# Side-chain choices in a minibinder against a GNAT acetyltransferase

A lone tryptophan marked this binding site, sitting in a loop of the target, a GNAT family N-acetyltransferase from Actinomycetes. The site also included several tyrosines, some charged side chains and a glycine-rich loop running into a helix. A 64-residue minibinder met this surface with two helices.

Target sequence: MQSVTIRRALAQDAERLTALVQESGAYSGAYASIISGYRVTADYIARHEVFVAVGPDGRVLGFYALVLDPPELDLAFVADEAQGAGVGRLLVQHMKGRAREAGLSGVRVVAHPPAEEFYRRLGARRVGVVPPTPPRIGWERPELWFDTGAGTPAAATSDVAAAGGGSRGQRR

Starting binder: QEIDAEELMQELRREFKRQVRERRRERGEDDDDEEDDDAVELSDDEQDYLASLMRFLERLLEEQ

Predicted starting complex, target first:
Amino acid sequence: MQSVTIRRALAQDAERLTALVQESGAYSGAYASIISGYRVTADYIARHEVFVAVGPDGRVLGFYALVLDPPELDLAFVADEAQGAGVGRLLVQHMKGRAREAGLSGVRVVAHPPAEEFYRRLGARRVGVVPPTPPRIGWERPELWFDTGAGTPAAATSDVAAAGGGSRGQRR
Amino acid sequence: QEIDAEELMQELRREFKRQVRERRRERGEDDDDEEDDDAVELSDDEQDYLASLMRFLERLLEEQ
Repeated sequence: MQSVTIRRALAQDAERLTALVQESGAYSGAYASIISGYRVTADYIARHEVFVAVGPDGRVLGFYALVLDPPELDLAFVADEAQGAGVGRLLVQHMKGRAREAGLSGVRVVAHPPAEEFYRRLGARRVGVVPPTPPRIGWERPELWFDTGAGTPAAATSDVAAAGGGSRGQRR
Repeated sequence: QEIDAEELMQELRREFKRQVRERRRERGEDDDDEEDDDAVELSDDEQDYLASLMRFLERLLEEQ
């Protein structure tokens, strides 16, 4: 993978991030009109933890948005030309680190049902379901959780010997 | 809503796979013996991104 850096989004990124969402090639055809009204605004960027992956020439390769309260991965997009190059995985790993730095014990992800296994492979676990919202969405959605607090190494290992521990048993 | 959400999700998946196949062919990285887009095997990163696209469309449909 080419040199990729991740930085906090700035208000001036708003138009570029909106374009990346709206111009994703997979959103062609009938669903383009559903997407075309969506904007990533400067206000959204200021209110949330929005980070961009950039290549060596300054081109935006992807971004994510993490909402801190309640903690949720809200957006994750990768530019068409950067797909398959590990940018998405890099963004999710950065998101987990950012959540830990912000003091979050975890991050909620609501997944489209076929996608649950992918998030689980990235370390999420199932914690429930989001019910259908007929007539628009007729199916349940997995509610997943990335544990971002269990990896605190020194404090967790020093005090856990006598207790059964309160966190998940699975390692990061 | 007049939109069939399940059909839209299936169409998104097929279109995404078609574009993955086209990008691989443009780069010369893949064999063109695959006869249809549904046979395309996605990498972990491509699957993760498809998941994000599907979730976003799902959310927009729900919020309408």

Nothing was measured at the bench, so all structures and effects on binding are computed predictions. Each mutant was built on, and compared with, the working design, meaning the best-ranked sequence up to that point.

## 1. Proline at position 55

Proline in place of the binder's Arg55 was predicted to weaken binding. From helix 2, the arginine had rested against the target's Val110 and hydrogen-bonded to its backbone. With proline, the binder could not be placed reliably. Proline lacks the amide hydrogen a helix needs, so it probably disrupted helix 2.

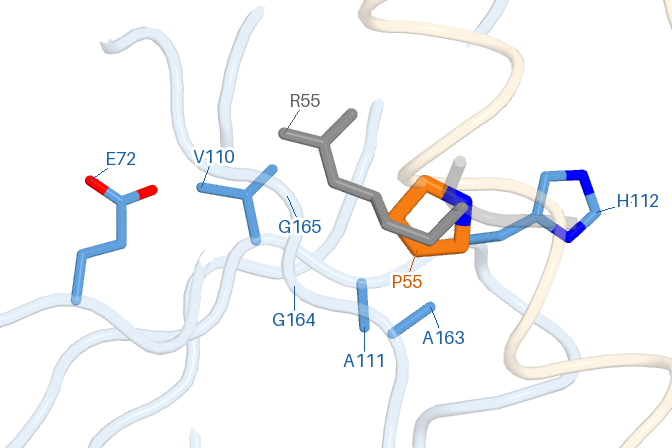
Proline in place of binder Arg55 near target Glu72, Val110 and His112, with the old side chain gray, the new one orange and target residues blue. Dashes in these pictures mark polar contacts in a single prediction; the text counts only contacts that most of the models share.

## 2. Phenylalanine at position 5

With phenylalanine in place of Ala5, the binder ranked worse. The alanine, early in helix 1, had lain against the target's Trp139, whereas the mutant had no dependable binding arrangement. Pairing aromatic rings can be favorable, but a spot that suited a methyl group may have had no room for a ring.

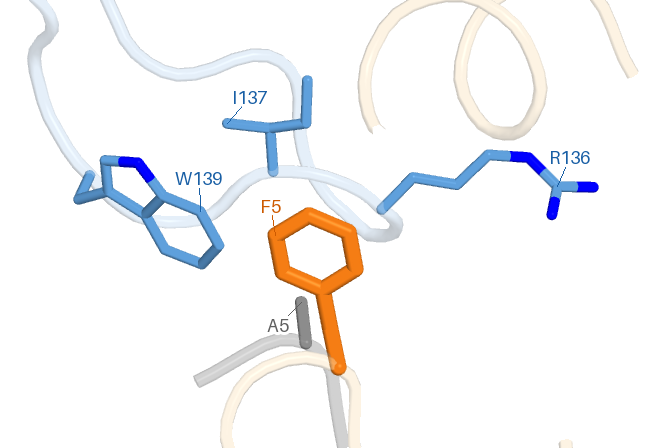
Phenylalanine in place of binder Ala5, with target Arg136, Ile137 and Trp139.

## 3. Valine at position 8 and leucine at position 48

Valine in place of Leu8, together with leucine in place of Asp48, was predicted to strengthen binding, and this mutant became the working design. In helix 1, valine kept the contact with target Tyr31. In helix 2, the aspartate had only grazed the target, while leucine settled against its Ala76, Gly88, Phe118 and Tyr119.

Trading a charge for a hydrocarbon in that largely nonpolar patch was the likelier source of the gain, though neither mutation was tested alone. The gain came despite binder Tyr49 and Arg55 losing hydrogen bonds to the target's backbone.

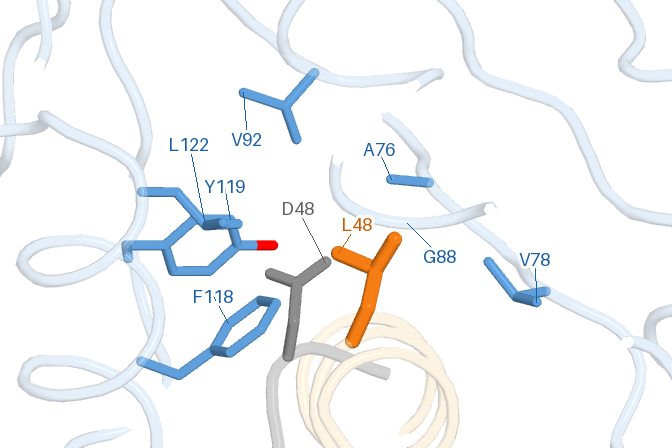
Leucine in place of binder Asp48, with target Ala76, Gly88, Phe118 and Tyr119.

## 4. Lysine at position 59

Lysine went in place of Arg59, and predicted affinity fell. This helix 2 arginine had held the target's Asp74 through both a salt bridge and a hydrogen bond to its backbone. Lysine kept the bridge and touched target Tyr38 and Leu75, but lost the hydrogen bond. Charge alone apparently could not replace arginine's broad, forked set of donors.

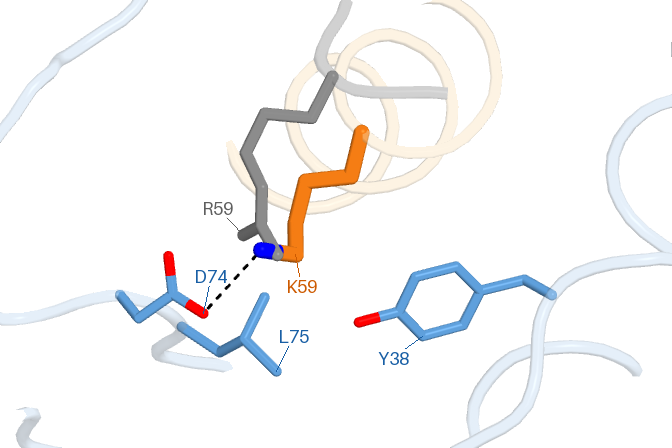
Lysine in place of binder Arg59, beside target Tyr38, Asp74 and Leu75.

## 5. Serine at position 8 and valine at position 55

Serine in place of Val8 and valine in place of Arg55 left the ranking about level, and neither was kept. Serine still met target Tyr31. Valine gave up the packing on target Val110 but also removed a positive charge near target Arg141, and the binder shifted on the surface. Those effects may have cancelled. The result suggested that proline's earlier penalty came more from its backbone than from losing arginine.

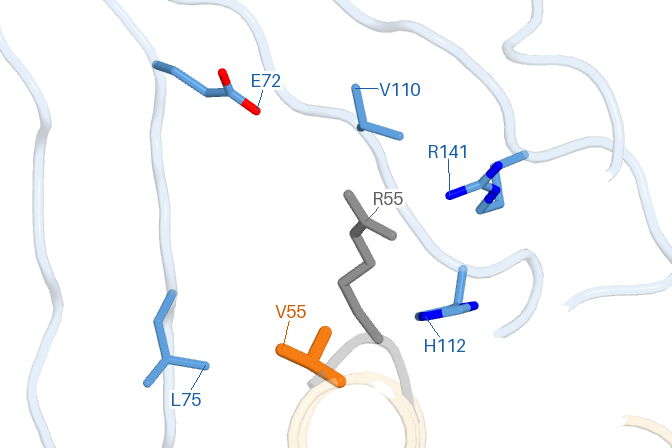
Valine in place of binder Arg55, with target Leu75, Val110, His112 and Arg141.

## 6. Leucine at position 5

The mutant with leucine in place of Ala5 was inferior by the score. Leucine kept alanine's contact with target Trp139 and reached Arg136 and Ile137 as well, yet the binder's nearby Met9 came away from target His112. As with phenylalanine, extra bulk may have kept helix 1 from seating well.

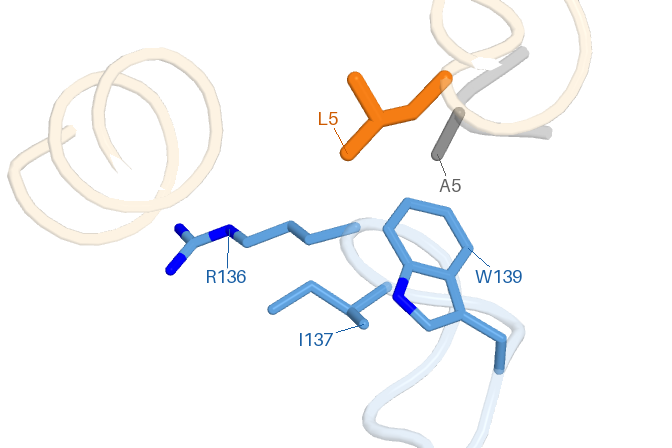
Leucine in place of binder Ala5, next to target Arg136, Ile137 and Trp139.

## 7. Serine at position 16

Serine in place of Phe16 was predicted to diminish binding. The helix 1 ring had only brushed target Ala26, and serine made no lasting contact, so direct interactions explained little. Phenylalanine may have supported the binder's own fold, which a small polar residue with low helix propensity would do less well.

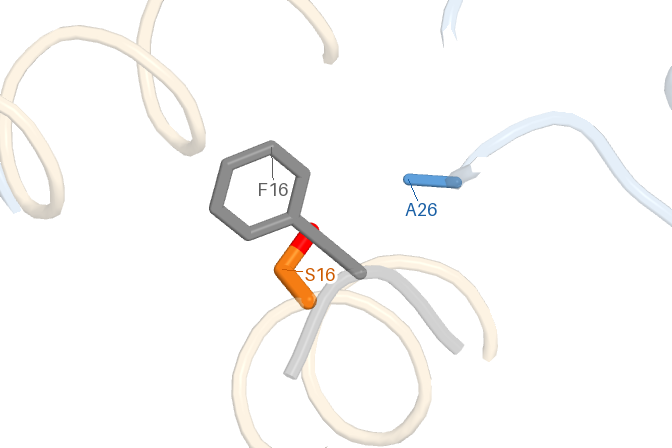
Serine in place of binder Phe16, with target Ala26.

## 8. Alanine at position 45

With alanine in place of Asp45, predicted affinity fell sharply. This helix 2 aspartate had hydrogen-bonded to the backbone of target Val87 and Gly88, where the glycine-rich loop entered a helix. Alanine touched target Val78 and Gln83 but made none of those bonds.

The start of a helix exposes backbone NH groups and carries a partial positive charge, making it a natural home for a carboxylate. Losing that match probably explained the large penalty.

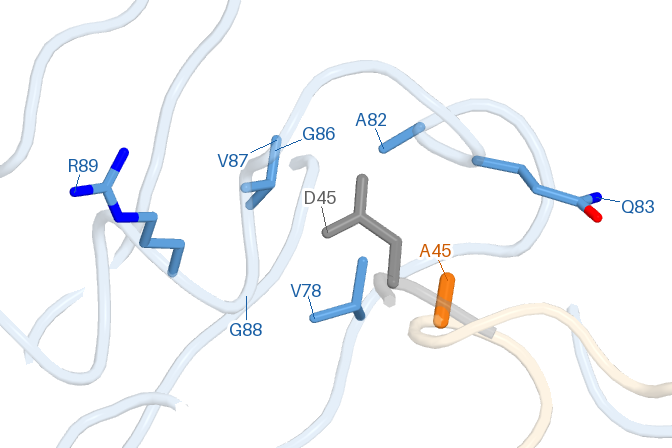
Alanine in place of binder Asp45, with target Val78, Gln83, Gly86, Val87 and Gly88.

## 9. Glutamate at position 19

Glutamate in place of Gln19 ranked worse. From helix 1, glutamine had lain against target Gly25 and hydrogen-bonded to its backbone, while glutamate found no stable partner. The two are similar in shape, but a carboxylate cannot donate a hydrogen bond, which was probably what this position required.

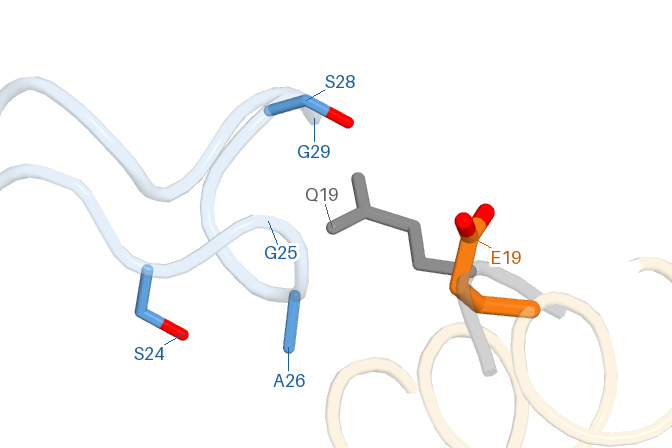
Glutamate in place of binder Gln19, near target Ser24, Gly25 and Ala26.

## 10. Alanine at position 13

Putting alanine in place of Arg13 was predicted to weaken binding. The long arginine had reached from helix 1 to target Pro114, and alanine made no consistent contact. That lost packing may have mattered, although contacts also changed elsewhere and the cause remained uncertain.

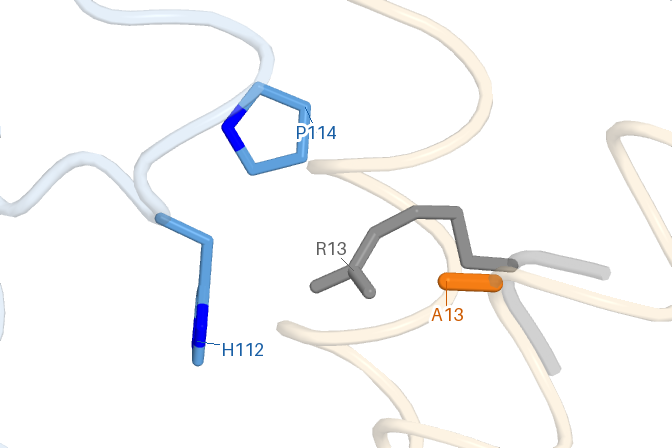
Alanine in place of binder Arg13, with target His112 and Pro114.

## 11. Asparagine at position 43

Asparagine in place of Ser43 was superior by the score and joined the working design. Serine, in the loop just before helix 2, had made no persistent target contact, and asparagine only skimmed the target's Gln83 and Gly84. Such light contact did not explain the gain. An effect on how helix 2 began, just ahead of binder Asp45, was one possibility.

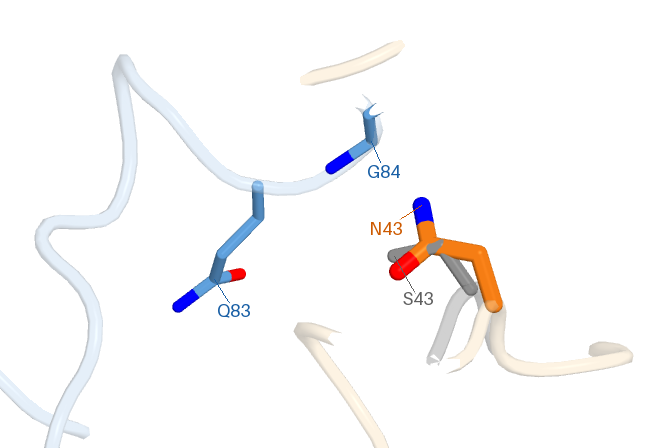
Asparagine in place of binder Ser43, beside target Gln83 and Gly84.

## 12. Leucine at position 56

With leucine in place of Phe56, predicted affinity rose, and the mutation was carried forward. The helix 2 phenylalanine had touched target Val21, Ile35, Tyr38 and Leu75, of which leucine kept Ile35 and Tyr38.

Elsewhere, binder Tyr49 gained a hydrogen bond to the backbone of target Val21, Glu58 formed a salt bridge with target Arg141, and Leu60 met target Tyr38. A smaller side chain that was still hydrophobic may have let the whole helix settle more favorably.

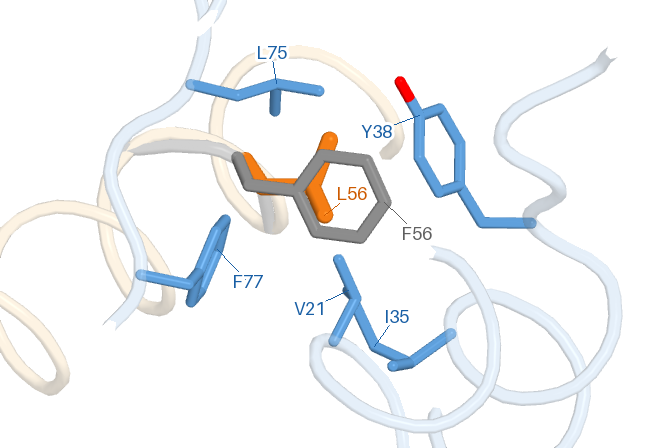
Leucine in place of binder Phe56, with target Val21, Ile35, Tyr38 and Leu75.

## 13. Lysine at position 1 and alanine at position 48

Lysine in place of Gln1, combined with alanine in place of Leu48, was predicted to diminish binding. At the binder's tip, only a glancing contact with target Ala30 disappeared. At position 48, alanine still touched target Phe118 but no longer reached Ala76 or Gly88. Underfilling that patch seemed the likelier cause, though the paired mutations could not be separated.

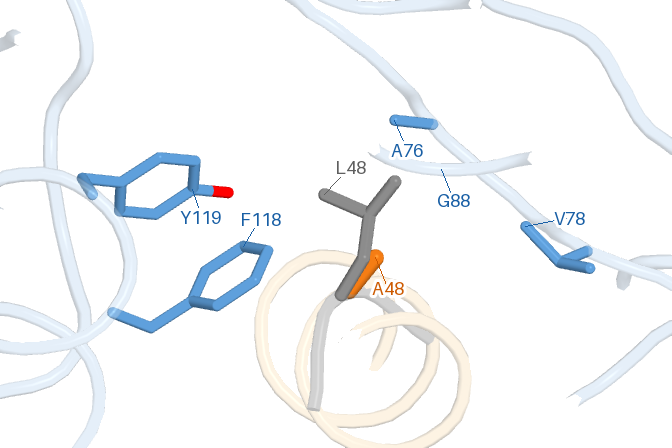
Alanine in place of binder Leu48, with target Ala76, Gly88 and Phe118.

## 14. Serine at position 32

Serine in place of Asp32 made no appreciable difference to predicted affinity and was not retained. The position lay in the acidic loop between the binder's helices, and neither residue held on to the target. Removing a single charge away from the interface seemed to matter little.

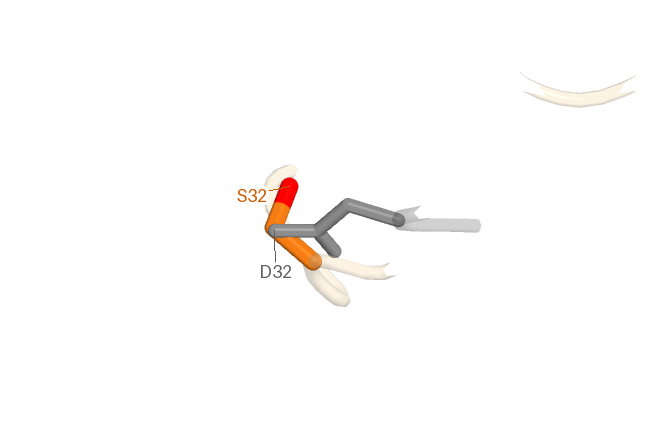
Serine in place of binder Asp32, with no target residue near enough to show.

## 15. Alanine at position 27

With alanine in place of Arg27, the binder ranked about the same, so the working design kept arginine. That helix 1 side chain had made only marginal contact with target Asp80 and Glu81, and alanine had no steady partner. Opposite charges nearby, without an established salt bridge, apparently contributed little.

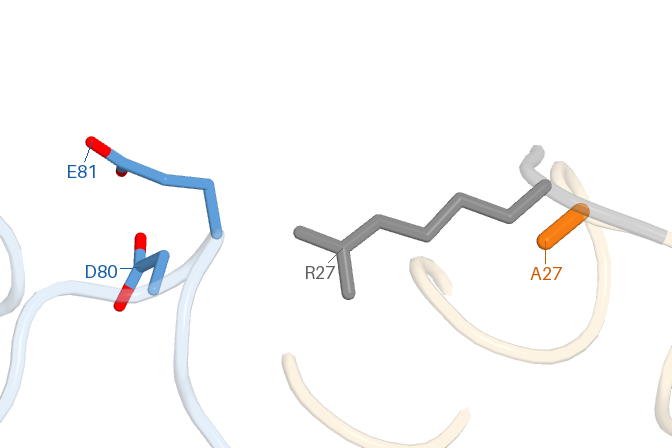
Alanine in place of binder Arg27, near target Asp80 and Glu81.

## 16. Tyrosine at position 60

Tyrosine in place of Leu60 was inferior by the score. Leucine, late in helix 2, had nestled against target Ile34 and Tyr38, and tyrosine kept only Ile34. Some contacts appeared elsewhere, but binder Leu57 lost target Ile35, and Glu58 lost its packing and hydrogen bond with target Trp139. The larger, more polar ring may have disturbed this end of the helix.

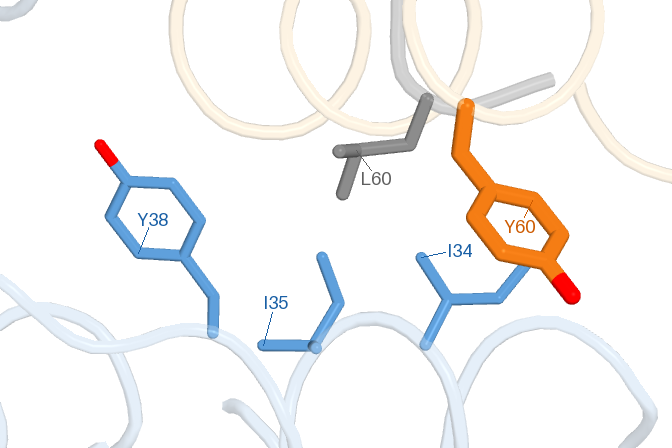
Tyrosine in place of binder Leu60, with target Ile34, Ile35 and Tyr38.

## 17. Methionine at position 3

Methionine in place of Ile3 left predicted binding essentially unchanged and was set aside. Isoleucine, in the loop before helix 1, had leaned on target Ala30 and Tyr31, while methionine formed no lasting contact. This peripheral packing therefore seemed dispensable.

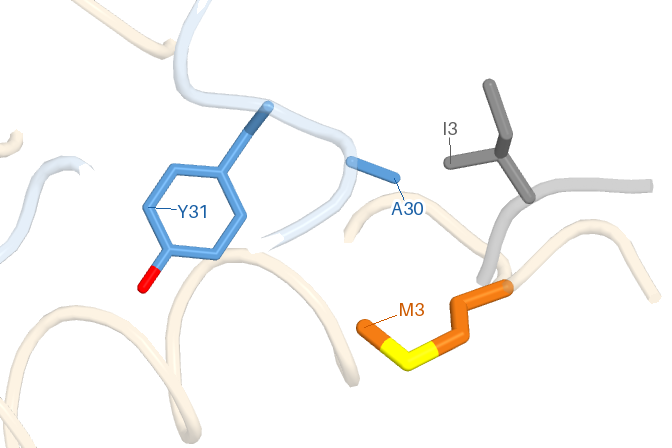
Methionine in place of binder Ile3, beside target Ala30 and Tyr31.

## 18. Threonine at position 64

Threonine in place of Gln64 ranked about level with the working design and was not adopted. At the binder's C-terminus, both residues hydrogen-bonded to target Arg136 through backbone and side chain. One polar group apparently stood in for the other.

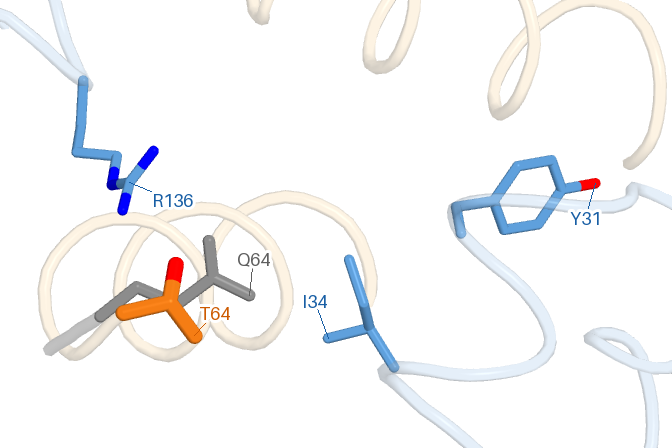
Threonine in place of binder Gln64, with target Tyr31, Ile34 and Arg136.

## The resulting design

The best design overall was mutant 12, with valine in place of Leu8, asparagine in place of Ser43, leucine in place of Asp48 and leucine in place of Phe56. It ranked far better than the start, and its interface was predicted with confidence.

Final sequence: QEIDAEEVMQELRREFKRQVRERRRERGEDDDDEEDDDAVELNDDEQLYLASLMRLLERLLEEQ

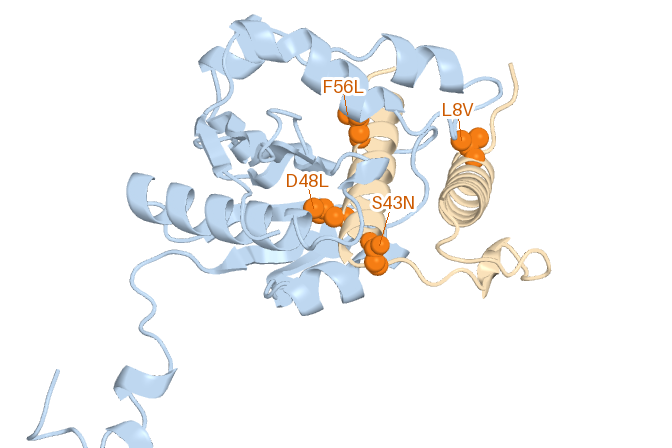
The whole final complex, with the target pale blue, the binder pale orange and side chains that differ from the start as orange spheres.

## What this target wanted from a binder

The predictions favored an interface carried mainly by helix 2. The clearest preference was for aspartate at position 45, which in the final model hydrogen-bonded to the target's backbone from Gly84 to Gly88. Leucine was favored at position 48, against target Ala76, Gly88 and Phe118, although that evidence came from paired mutations. Leucine also outranked the aromatic residues compared with it at positions 56 and 60, facing target Ile34, Ile35 and Tyr38. At position 59, arginine suited target Asp74 better than lysine did.

Binder Tyr49, Glu58 and Glu62 added hydrogen bonds and packing in the model, but their importance was never tested.

On helix 1, the predictions favored a small alanine at position 5 against target Trp139, a hydrogen-bond donor such as glutamine at position 19, and keeping Arg13 and Phe16. Positions 3, 27, 32 and 64 tolerated the replacements tried.

They argued against proline within helix 2, bulk beside the target's tryptophan, a negative charge at position 19, probably a charged or undersized residue at position 48, and above all removal of the carboxylate at position 45.